# Nanobody design against a HicA family toxin

The site on this target, a HicA family toxin from a type II toxin-antitoxin system, posed a problem of mixed chemistry. Hydrophobic side chains lay among charged ones on its strands, and its loops exposed polar backbone, so a binder had to cover greasy surface without leaving polar groups unpaired. All structures were computed, and every effect on binding was estimated from them rather than measured.

Target sequence: MTFTAKTEKIKSALTSKGFVKEERSKHTFYILVVDGKKTPIHTKLSRGSKEYSKKLLSFMREQLGFEKMRELKDFIECPMSKEEYVRILEERGRI

Starting nanobody: QVQLVESGGGLVQPGGSLRLSCAASGRNADLDEMNWVRQPPGKGLEWVSGIVDDDDFKTYADSVEGRFTIIRDNDKKMVYLQMTSLKTEDTAVYYCAKGPITLRKRREDYEGQGTQVTVSS

In silico complex, binder last:
């Protein structure tokens, strides 16, 4: 099954899960902050893209610490909470 | 198979400066995402800094931001960590790593031997 996602849904999910944005010329970068501390977890969104497809979502999946696309879908489409996301990262040693 | 060799560590007094080097060689020695991690004495690995993408997007742990600068030279296949205003808390073995990091790795799972930084009076 091919999953695509609207850029605005992705932005909302990142913000709600604790990512803070940093604007750059070509991209907006998002960095996860946990308990007020920056983590190595990051991703980026291109300016001007309205929707993300399979290839770009696969990169985002890896950057966000996910092993399966279903986890990324749950992150973006929100049954996954911020607390669940942080727990996943801790269990996988990403933070 | 990438090979990473760290160097540039040493003994410095608090407030001092060092520049660490990471030389990459072998196949897949591109530097698209590079990170520095460190292991303080008797503690686990902690992330220090990263550099990603063509934009040279740089990230820093809060404990080092403003004091450390990550630098990449793609032509020479080198990544540097310029450290200033060093504190005793910065004492650690420093490793560079290609790609996303896992802090659960043992020291033996890193490509290089690391380089020791000791900040002491």
């Amino acid at each position: 099954m091919t999953f695509t996602a609207k850029t605005e849904k992705i932005k909302s999910a990142l913000t709600s899960k604790g990512f803070v944005k940093e604007e750059r010329s070509k991209h907006t970068f998002y960095i996860l902050v946990v308990d007020g501390k920056k983590t190595p977890i990051h991703t980026k969104l291109s300016r001007g893209s309205k929707e993300y497809s399979k290839k770009l979502l696969s990169f985002m999946r890896e950057q966000l610490g996910f092993e399966k696309m279903r986890e990324l879908k749950d992150f973006i489409e929100c049954p996954m909470s911020k607390e669940e996301y942080v727990r996943i990262l801790e269990e996988r040693g990403r933070i | 198979q990438v090979q990473l060799v760290e160097s540039g560590g040493g003994l410095v007094q608090p407030g001092g400066s060092l520049r660490l080097s990471c030389a990459a060689s072998g196949r897949n020695a591109d530097l698209d995402e590079m990170n520095w991690v460190r292991q303080p004495p008797g503690k686990g690995l902690e992330w220090v800094s990263g550099i990603v993408d063509d934009d040279d997007f740089k990230t820093y742990a809060d404990s080092v931001e403003g004091r450390f600068t990550i630098i990449r030279d793609n032509d020479k296949k080198m990544v540097y960590l310029q450290m200033t205003s060093l504190k005793t808390e910065d004492t650690a073995v420093y490793y560079c790593a290609k790609g996303p990091i896992t802090l659960r790795k043992r020291r033996e799972d890193y490509e290089g031997q690391g380089t020791q930084v000791t900040v002491s009076s």

Numbering runs sequentially along each chain, not by an antibody scheme. At the start, nanobody residues 52 to 59 faced the target's strands, and residues 102 to 104 met its C-terminal end. Nanobody Trp47, Asp62, Glu65 and Ile101 lined the target loop from Lys38 to Pro40.

1. Phe57Glu was predicted to be very harmful relative to the starting design. The phenyl ring had rested against target Glu22, Arg24, Phe29 and Ile31, and the mutant could not be placed reliably. Losing that packing while bringing a negative charge near target Glu22 was a likely cause.

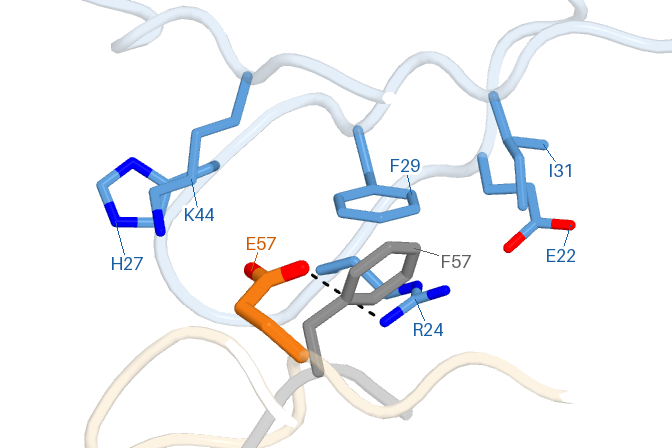
Phe57Glu near target Glu22, Arg24, Phe29 and Ile31, with the old side chain gray, the new one orange and target residues blue. Dashes in these pictures mark polar contacts in a single prediction; a bond that most other predictions lack is treated as absent in the text.

2. Asp53Phe/Phe57Ala gave a far lower predicted affinity than the start, and the model settled on no clear arrangement. The pair removed both the carboxylate that bridged to target Lys44 and the ring that covered target Phe29 and Ile31, so neither mutation could be blamed alone.

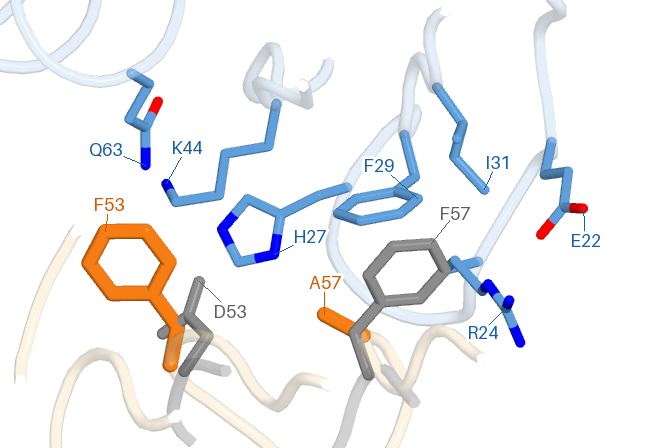
Asp53Phe/Phe57Ala with target Arg24, Phe29, Ile31 and Lys44.

3. Leu103Val was expected to make a weaker binder. Leucine had touched target Ile95 while its backbone hydrogen-bonded to that of target Gly93. With valine the binding mode was uncertain, perhaps because a shorter side chain, branched close to the backbone, fitted this stretch less well.

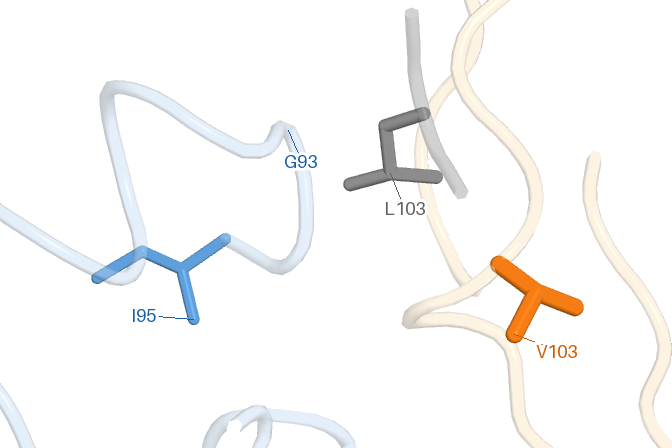
Leu103Val laid onto the earlier design's pose, beside target Gly93 and Ile95.

4. With Leu103Met, predicted affinity was lower. Methionine lay against target Arg94, and the contacts with target Gly93 and Ile95 were gone. Hydrophobic character alone was apparently not enough to hold the two backbones together.

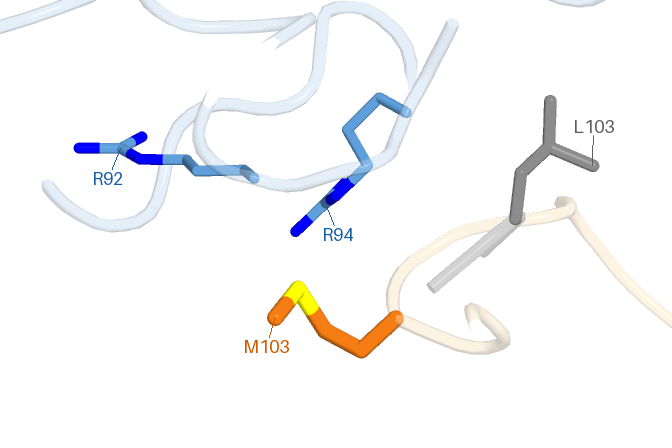
Leu103Met near target Arg92 and Arg94, with the old binder laid onto the new pose.

5. Ile101Tyr/Leu103Tyr was predicted to be severely harmful. The original aliphatic residues had met target Pro40 and Ile95 respectively, whereas the mutant yielded no dependable complex. The larger rings may have been hard to accommodate, though their effects were not separated. The starting design remained the running best.

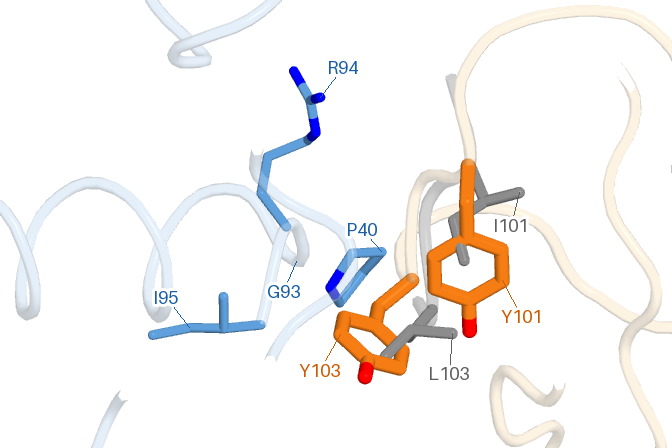
Ile101Tyr/Leu103Tyr with target Pro40, Gly93, Arg94 and Ile95.

6. Ile101Val/Arg104Lys was expected to be a stronger binder and became the running best. Valine kept the contact with target Pro40 and added a hydrogen bond from its backbone to target Arg94. Lysine stayed against target Gly93 but hydrogen-bonded to the backbone of target Glu91 instead of Glu90, while nanobody Thr102 lost its packing against target Gly93. The smaller residues may have let the loop seat better, but neither could be credited individually.

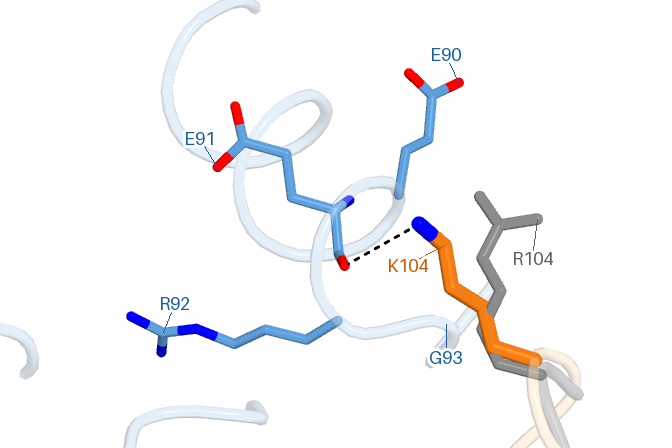
Arg104Lys beside target Glu90, Glu91, Arg92 and Gly93.

7. Asp53Glu/Phe57Leu left predicted affinity about level with the new running best and was not kept. Glutamate preserved the salt bridge to target Lys44 and also reached target Phe29. Leucine covered target Phe29 and Ile31 without the ring's contacts to target Glu22 and Arg24, and nanobody Asp62 lost its hydrogen bond to the backbone of target Lys38. In this pairing, an aliphatic residue seemed an adequate substitute for the ring.

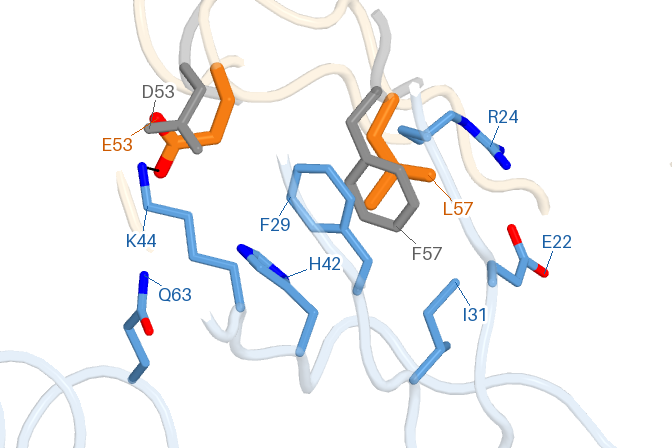
Asp53Glu/Phe57Leu among target Glu22, Arg24, Phe29, Ile31 and Lys44.

8. Val52Leu/Asp53Ser was predicted to be harmless, but offered no gain and was not carried forward. Leucine retained the contact with target His42 and added target Phe29, while serine gave up the salt bridge to target Lys44. Either that bridge mattered little or the extra packing compensated.

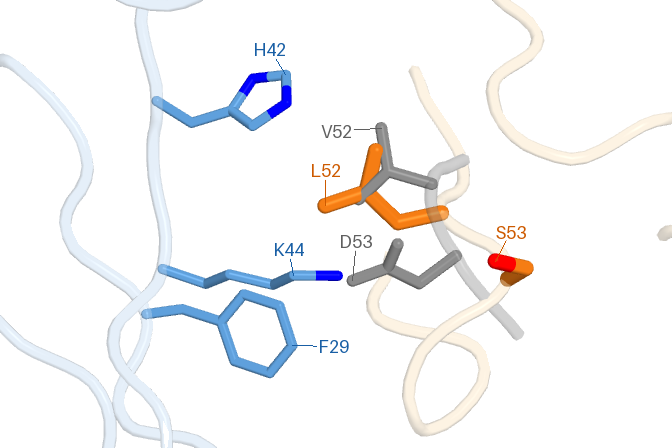
Val52Leu/Asp53Ser with target Phe29, His42 and Lys44.

9. Asp54Glu/Val101Pro made no appreciable difference to predicted affinity, so the running best stood. Aspartate had only grazed target Lys26, and glutamate found no lasting partner. Proline, which has no backbone NH, stayed on target Pro40 but lost the hydrogen bond to target Arg94. A new contact between nanobody Pro100 and that arginine may have offset the loss.

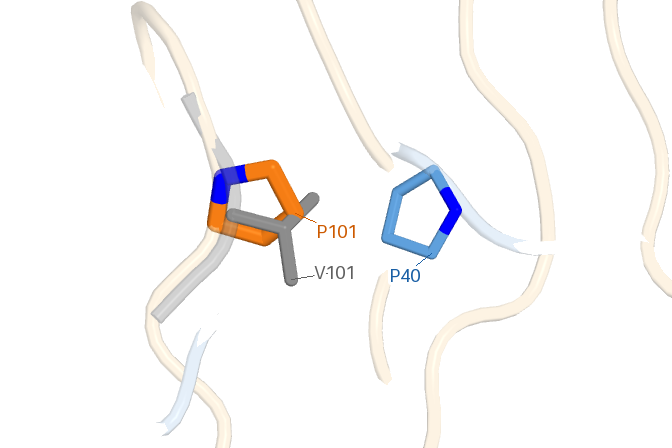
Val101Pro next to target Pro40.

10. Phe57Gly was expected to weaken binding. Glycine only brushed target Arg24 and Phe29, where the ring had packed. Nanobody Asp54 gained a salt bridge to target Lys26, and nanobody Asp56 engaged target Arg24 and the backbone of Ser25, but these additions apparently could not replace a bulky hydrophobic side chain.

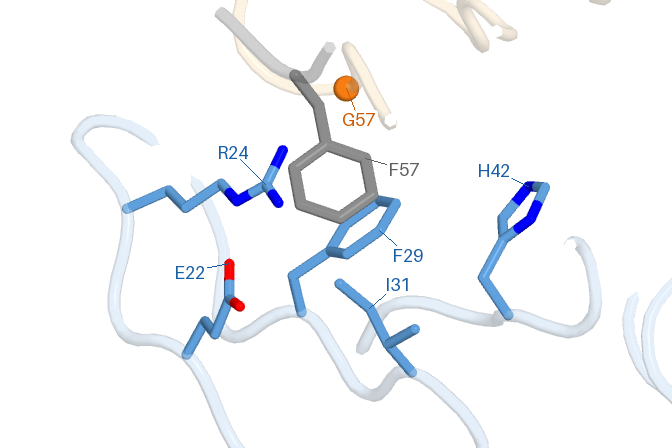
Phe57Gly with target Glu22, Arg24, Phe29 and Ile31.

11. Thr102Ile was predicted to be neutral and was not adopted. Both residues made only glancing contact around target Arg92 and Gly93, which probably left the added hydrophobic surface little to cover. Nanobody Lys104 gained a contact with target Arg92 without evident benefit.

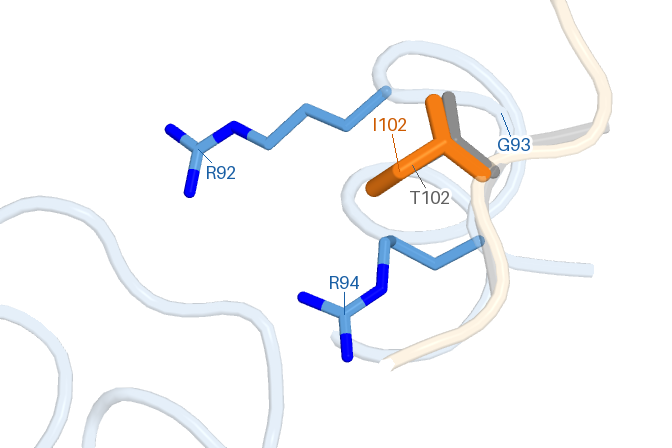
Thr102Ile near target Arg92, Gly93 and Arg94.

12. Asp55Glu was predicted to be helpful and joined Ile101Val/Arg104Lys in the running best. Aspartate, although hydrogen-bonded to target His27 at the start, had no stable contact by this stage. Glutamate lay along target Arg24 and Lys26, hydrogen-bonding to the backbone of target Ser25, Lys26 and His27 and to the Ser25 and His27 side chains. The extra methylene probably brought the carboxylate within reach of this loop. Nanobody Asp54 also gained contact with target His27, while nanobody Asp53 lost its salt bridge to target Lys44.

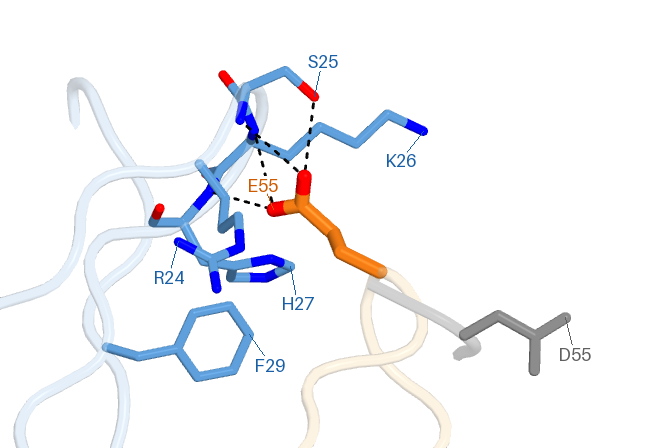
Asp55Glu with target Arg24, Ser25, Lys26 and His27, the old binder laid onto the new pose.

13. Leu103Ile lowered predicted affinity relative to the updated running best. Isoleucine kept both the backbone hydrogen bond with target Gly93 and the packing against target Ile95, so the contacts did not explain the decline.

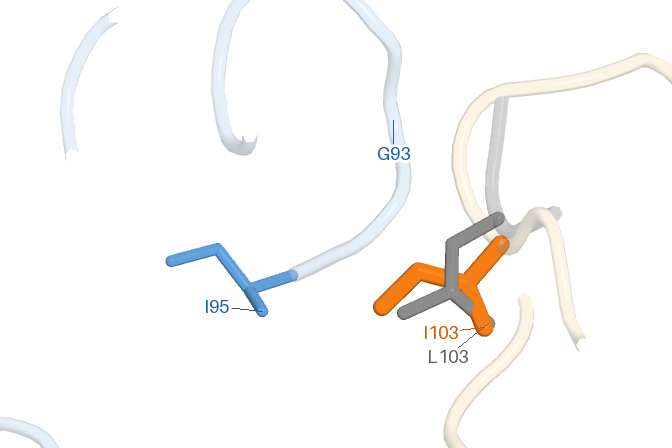
Leu103Ile beside target Gly93 and Ile95.

14. Glu55Trp was expected to be a much weaker binder. The indole leaned on target Lys26 and His27 but made none of glutamate's hydrogen bonds. Nanobody Asp54 and Thr59 also lost touch with target His27 and Ile31 respectively. This loop seemed to need well-placed hydrogen-bond acceptors more than bulk.

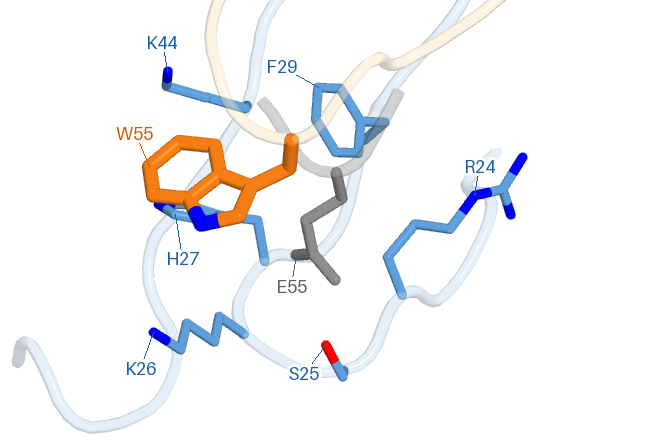
Glu55Trp with target Arg24, Ser25, Lys26 and His27.

15. After Thr59Asp, predicted affinity was far lower. Threonine had sat against target Ile31, whereas aspartate formed a salt bridge with target Lys38 but came close to target Glu22. Contacts from nanobody Asp54 to target His27 and from nanobody Glu55 to target Arg24 also disappeared. Charge repulsion and lost packing plausibly outweighed the new bridge.

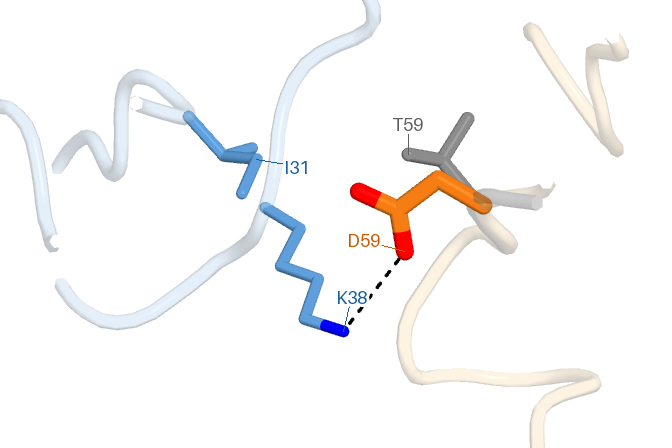
Thr59Asp with target Ile31 and Lys38.

16. Leu103Asn was predicted to be very harmful. Asparagine preserved the backbone hydrogen bond with target Gly93 but lost the contact with target Ile95. Its polar amide, though similar in size to leucine's side chain, was presumably a poor partner for that hydrophobic residue.

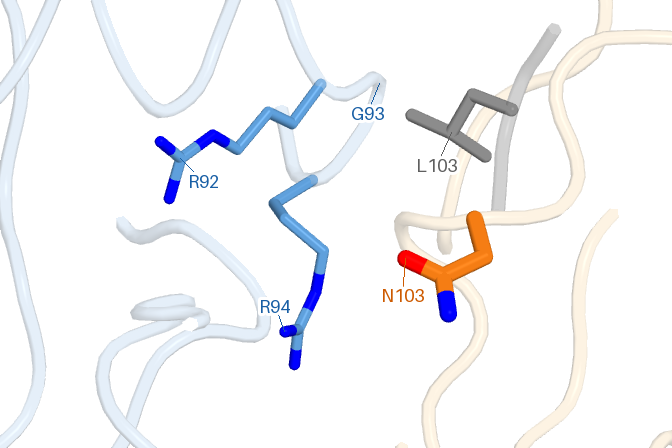
Leu103Asn near target Arg92, Gly93 and Arg94, with the old binder laid onto the new pose.

The best design overall came from trial 12 and carried Asp55Glu/Ile101Val/Arg104Lys. It was expected to be a far stronger binder than the start, although its interface was modelled with only moderate confidence.

Final nanobody: QVQLVESGGGLVQPGGSLRLSCAASGRNADLDEMNWVRQPPGKGLEWVSGIVDDEDFKTYADSVEGRFTIIRDNDKKMVYLQMTSLKTEDTAVYYCAKGPVTLKKRREDYEGQGTQVTVSS

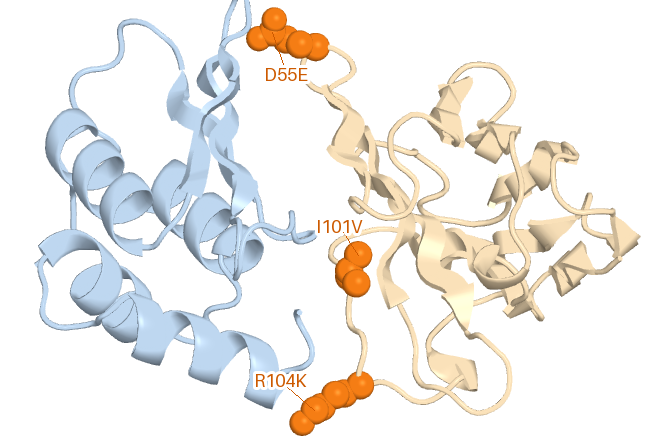
The whole final complex, with the target pale blue, the binder pale orange and side chains that differ from the start as orange spheres.

The predictions favored glutamate at nanobody position 55, hydrogen-bonding to target Ser25 through His27, and a sizeable hydrophobic residue at 57 over target Phe29 and Ile31, with threonine at 59 alongside. At the target's C-terminal end they favored leucine at nanobody position 103 over every replacement tried, flanked by Val101 and Lys104 as a pair. Nanobody Trp47, Asp62 and Glu65 held the target loop from Lys37 to Pro40 but were never varied. Nanobody Val52 met target His42, and Asp54 supplied the final salt bridge to target Lys44. Some changes at positions 52 to 54 and 102 were tolerated, though only tested before Glu55 was present.

The models disfavored tryptophan at 55, a very small residue at 57, and even conservative swaps at 103. They also argued against negative charge at 57 or 59, where the target's Glu22 bordered its hydrophobic patch.